Side-chain swaps in a minibinder against 12990_t:CDS:1

A phenylalanine is the only aromatic residue at this site on 12990_t:CDS:1, a protein from Ambispora gerdemannii. Around it lies a mostly helical surface of aliphatic, polar and charged residues. The structures and binding effects described here, however plausible, are computed and have not been measured.

The target, possibly one domain of the full protein: MPEQSVTPSNSVYDAQHEEIDIFLESIKNKPILEQKQKLGDRLFPKVKATVKSLGMKAQASKVTIILLDTDDLRELAHSMNDPDRFKVKVEAAVAKIATGSIAAK

The starting binder, 86 residues long: GLLSEERRRNREEIRYTRKRIEKAIEEGLEDIFSLVVLATYFAKKLTRDRRIIRRFRRELERAADEGKVEELRRVLRELIAMFPDQ

Every swap is in the binder, and each mutant is built on the best design so far. The starting design cannot be placed on the target with confidence.

Mutant 1. When D65→Q is applied, binding should weaken. The swap trades an acid for a neutral amide in the binder's third helix. Neither version docks convincingly, so contacts offer no explanation, and D65 stays.

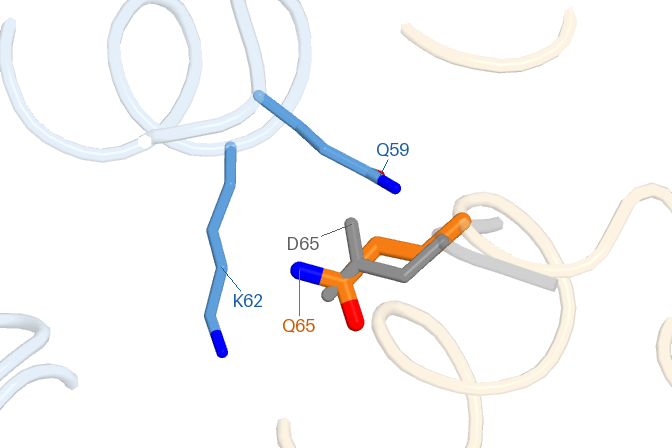
D65→Q near target Q59 and K62, with the old binder laid onto the new pose, the old side chain gray, the new one orange and target residues blue. In every panel, a dashed line is a polar contact in that particular model; the discussion ignores those that don't recur across predictions.

Mutant 2. D31→Y/R57→G: likely a poorer binder than the starting design. A loop acid becomes aromatic, and the third helix gains a glycine, which generally destabilizes helices. The pose remains uncertain, and both swaps are dropped.

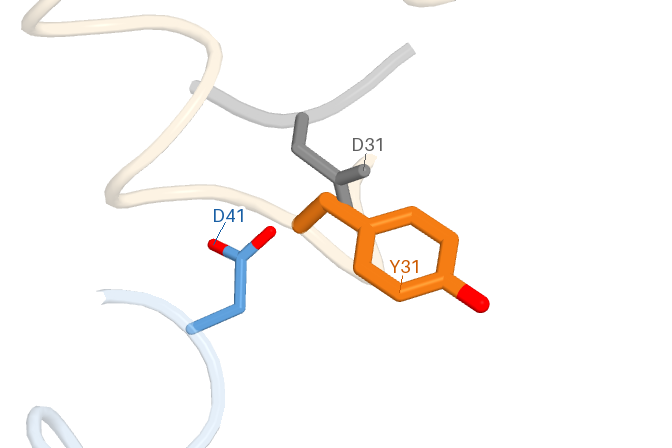
D31→Y with target D41.

Mutant 3. For Y16→K/R20→S/R54→E, we'd expect weaker binding than at the start. The first helix loses a ring and an arginine, and a charge reverses in the third. With no reliable pose to interpret, the cause is unclear, and the starting design stands.

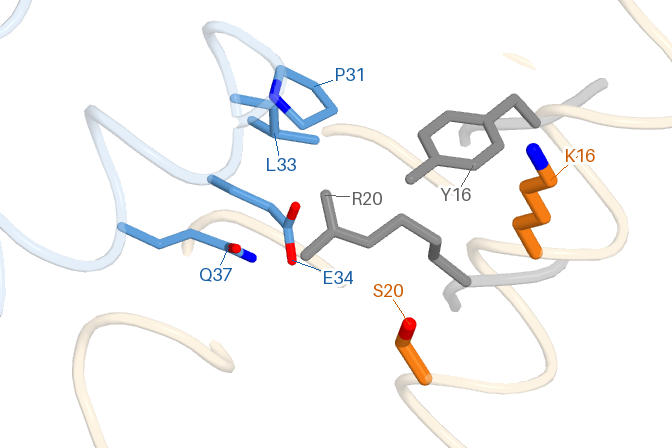
R20→S and Y16→K with target P31, L33, E34 and Q37.

Mutant 4. With R20→M/Y41→E, binding should weaken. The first helix loses a positive charge, and an acid replaces a ring in the second. Again no dependable interface forms, and neither swap is kept.

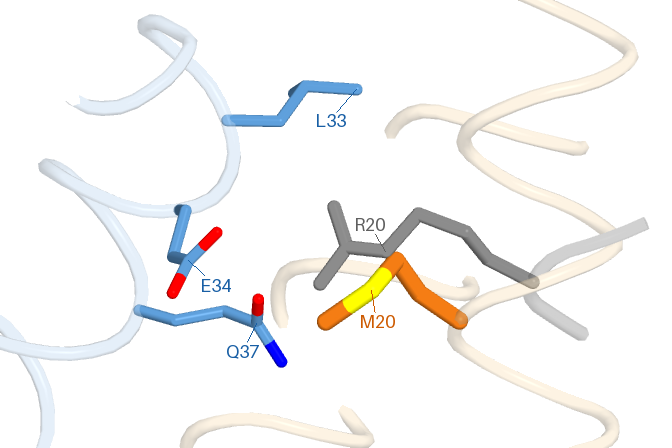
R20→M with target L33, E34 and Q37.

Mutant 5. F33→Y/E61→A: likely a poorer binder than the start. A ring in the second helix gains a hydroxyl, while an acid in the third shrinks to a methyl group. Placement is still doubtful, and the pair is discarded.

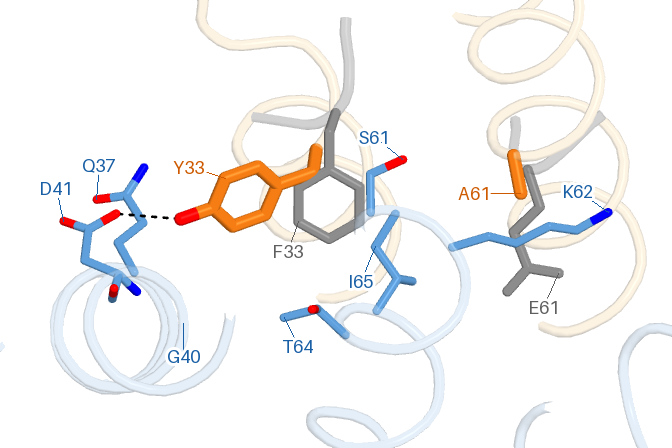
F33→Y and E61→A near target G40, D41, S61, K62 and I65, with the old binder laid onto the new pose.

Mutant 6. For E61→N, we'd expect weaker binding than at the start. This shortens and neutralizes the third-helix acid on its own. No trustworthy contacts explain the loss, so we keep the original sequence.

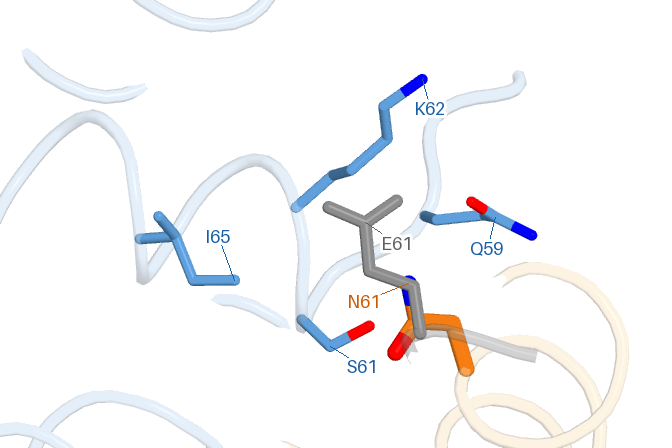
E61→N with target Q59, S61, K62 and I65.

Mutant 7. When E13→Y/T40→V/R62→E is applied, binding should strengthen greatly. A credible pose appears, yet none of the new residues, one in each helix, touches the target steadily. They may act through the binder's own fold, but their effects cannot be separated. This becomes the best design so far.

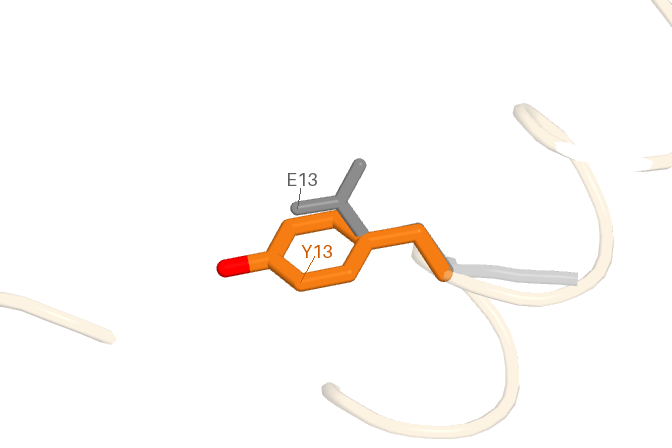
E13→Y, with the old binder laid onto the new pose and no target residue near enough to draw.

Mutant 8. D31→G/F33→M: likely a better binder than the best design so far. Binder loop residue D31 sits against target D41, like charge beside like, and glycine plausibly relieves the repulsion. Binder F33 packs against target G40, F44, T64, I65 and L68. The flexible methionine covers much the same patch, giving up L68, adding S61 and keeping the backbone hydrogen bond to D41. The pose also shifts, bringing binder R20 onto target E34 and Q37. Both swaps are carried forward, with neither earning sole credit.

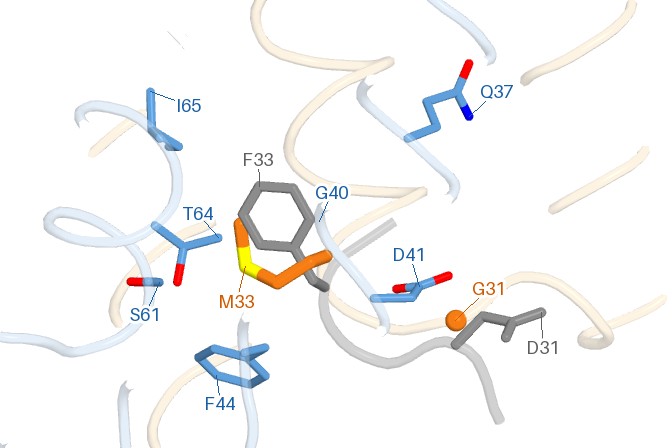
F33→M and D31→G with target G40, D41, F44, S61, T64 and I65.

Mutant 9. For N10→R/R20→E, we'd expect much weaker binding than the best design so far. Binder position 10 has no steady contact either way. Binder R20, however, lies on target E34 and hydrogen-bonds to Q37, and glutamate does neither. Placing an acid near E34 is the likelier cause, and both swaps are dropped.

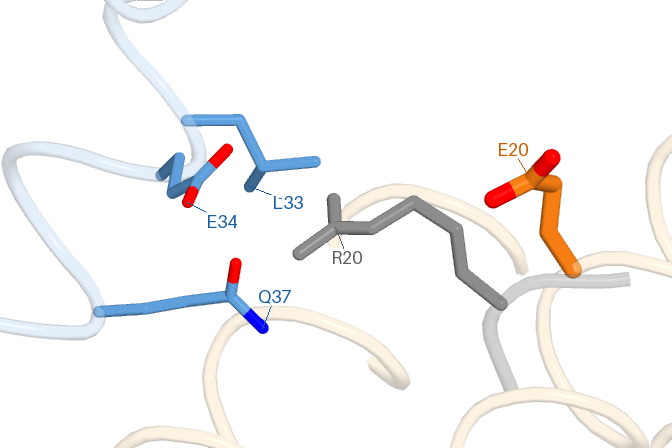
R20→E with target L33, E34 and Q37.

Mutant 10. With R20→H/E61→R, binding should weaken sharply. The pose becomes unreliable. Histidine is probably too short to replace binder R20 at target E34 and Q37. Binder E61 forms a salt bridge with target K62, where arginine would bring like charges together. Either could be responsible, and neither is kept.

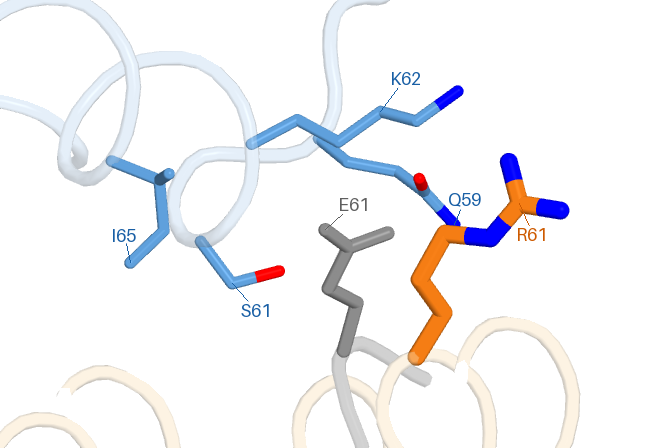
E61→R with target Q59, S61, K62 and I65.

Mutant 11. M33→N/A64→M: likely a far poorer binder than the best design so far. Again the binder loses its defined placement. A short polar asparagine seems ill suited to the patch around target F44 and I65 that binder M33 covers. Binder A64 only grazes target F44 and S61, though a methionine there might crowd them. Both are discarded.

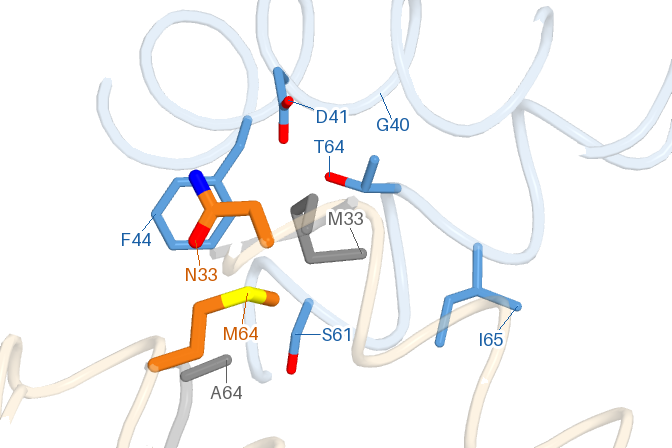
M33→N and A64→M with target G40, D41, F44, S61, T64 and I65.

Mutant 12. For I32→Y/L38→S, we'd expect much weaker binding than the best design so far. In the binder's second helix, I32 brushes target D41 and F44, while L38 rests on target Q37. No convincing pose survives the swaps. Added bulk or lost hydrophobic packing may disturb this helix, so I32 and L38 stay.

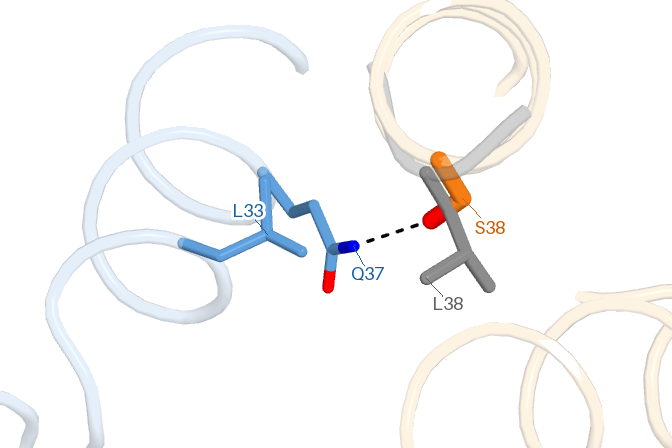
L38→S with target L33 and Q37.

Mutant 13. When T17→V/E61→D is applied, binding should strengthen. Binder T17 has no steady contact, whereas the similarly sized but nonpolar valine packs on target L33. The shorter D61 hydrogen-bonds to target S61 and still touches K62, but gives up the salt bridge and the packing on I65. Elsewhere, binder R20 gains a salt bridge with target E34. The pair is carried forward together.

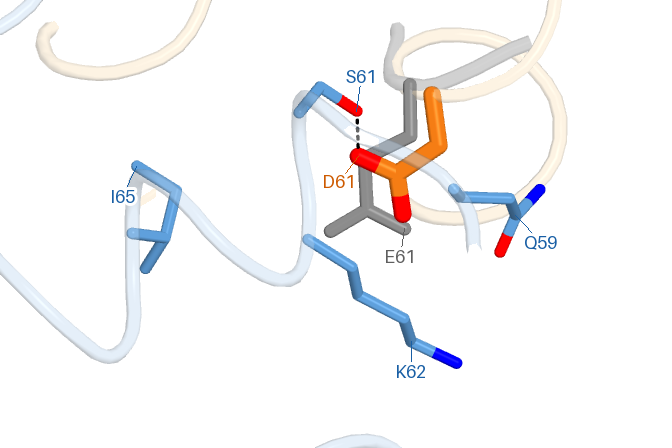
E61→D with target Q59, S61, K62 and I65.

Mutant 14. V17→K/S34→G/D61→Y: likely a poorer binder than the best design so far. Binder K17 still packs on target L33, and Y61 lies against target S61, K62 and I65. Binder G34 keeps its backbone hydrogen bonds to target Q37 and D41 but loses the serine's side-chain bonds to them. That loss, along with glycine's flexibility in a helix, may account for the result. All three swaps are dropped.

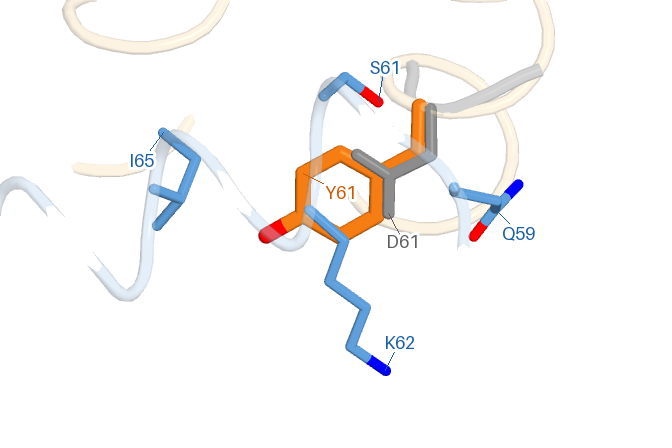
D61→Y with target Q59, S61, K62 and I65.

Mutant 15. For Y16→I/Y41→M, we'd expect much weaker binding than the best design so far. Binder Y16 packs on target P31 and L33, while binder Y41 packs on L33 and K36 and hydrogen-bonds to K36. Isoleucine makes no steady contact, methionine only skims L33, and binder V17 loses L33 too. This end of the site seems to favor broad rings, and both tyrosines stay.

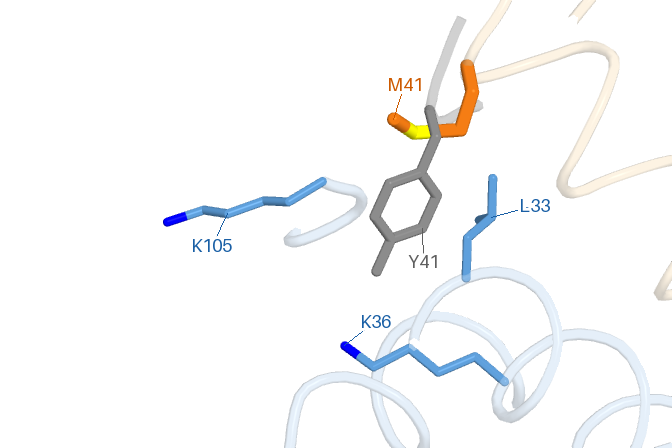
Y41→M with target L33, K36 and K105.

Mutant 16. With D61→F, binding should stay about the same. The ring trades the aspartate's side-chain hydrogen bond to target S61 for a backbone one and adds packing on I65. The exchange looks even, suggesting that this position needs no negative charge and that the ring in mutant 14 was not the main trouble. D61 is retained.

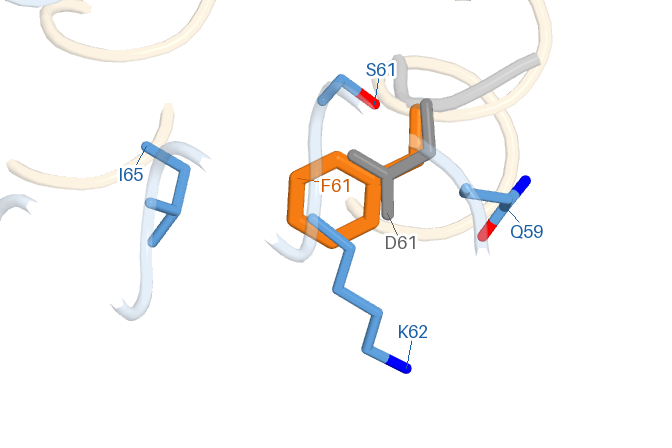
D61→F with target Q59, S61, K62 and I65.

Mutant 17. F42→Y: likely a better binder than the best design so far. Neither ring at this second-helix position contacts the target steadily, so the hydroxyl presumably acts indirectly. Binder Y13 takes over from V17 on target L33. Binder S34 gains a hydrogen bond to the side chain of target Q37, losing its side-chain bonds to D41 and the Q37 backbone. These changes do not clearly explain the gain, but the swap is kept.

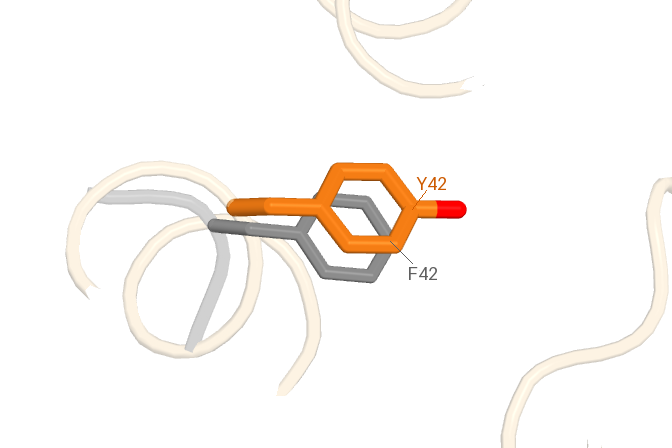
F42→Y, with no target residue near enough to draw.

Mutant 17 is the best design overall, with a confidently modelled interface and predicted binding far stronger than the start's. It carries E13→Y/T17→V/D31→G/F33→M/T40→V/F42→Y/E61→D/R62→E.

Its sequence: GLLSEERRRNREYIRYVRKRIEKAIEEGLEGIMSLVVLAVYYAKKLTRDRRIIRRFRRELDEAADEGKVEELRRVLRELIAMFPDQ

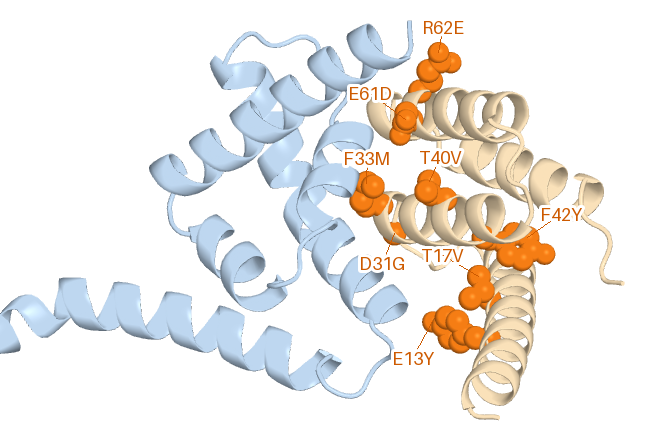
The final complex, with the target pale blue, the binder pale orange and side chains that differ from the start as orange spheres.

The predictions favor an interface centered on the binder's second helix. Binder position 33 suits a long nonpolar side chain, here methionine, over target G40, F44, T64 and I65, supported by binder I32 on F44 and V36 on I65. A small hydrogen-bonding serine at binder position 34 meets target Q37 and D41, with binder V37 and L38 packing on Q37.

At one end of the site, the predictions favor tyrosines at binder positions 13 and 41 against target L33, a tyrosine at 16 hydrogen-bonding to target E34, and an arginine at 20 reaching E34 and Q37. At the other end, binder position 61 accepts aspartate or phenylalanine beside target S61 and K62, while binder D65 meets target Q59 and A60.

They appear to disfavor acids facing target E34 or D41, a positive charge facing target K62, short polar residues at binder positions 33 and 38, and loss of the rings at 16 and 41. Most of these lessons rest on combined swaps, so they remain inferences.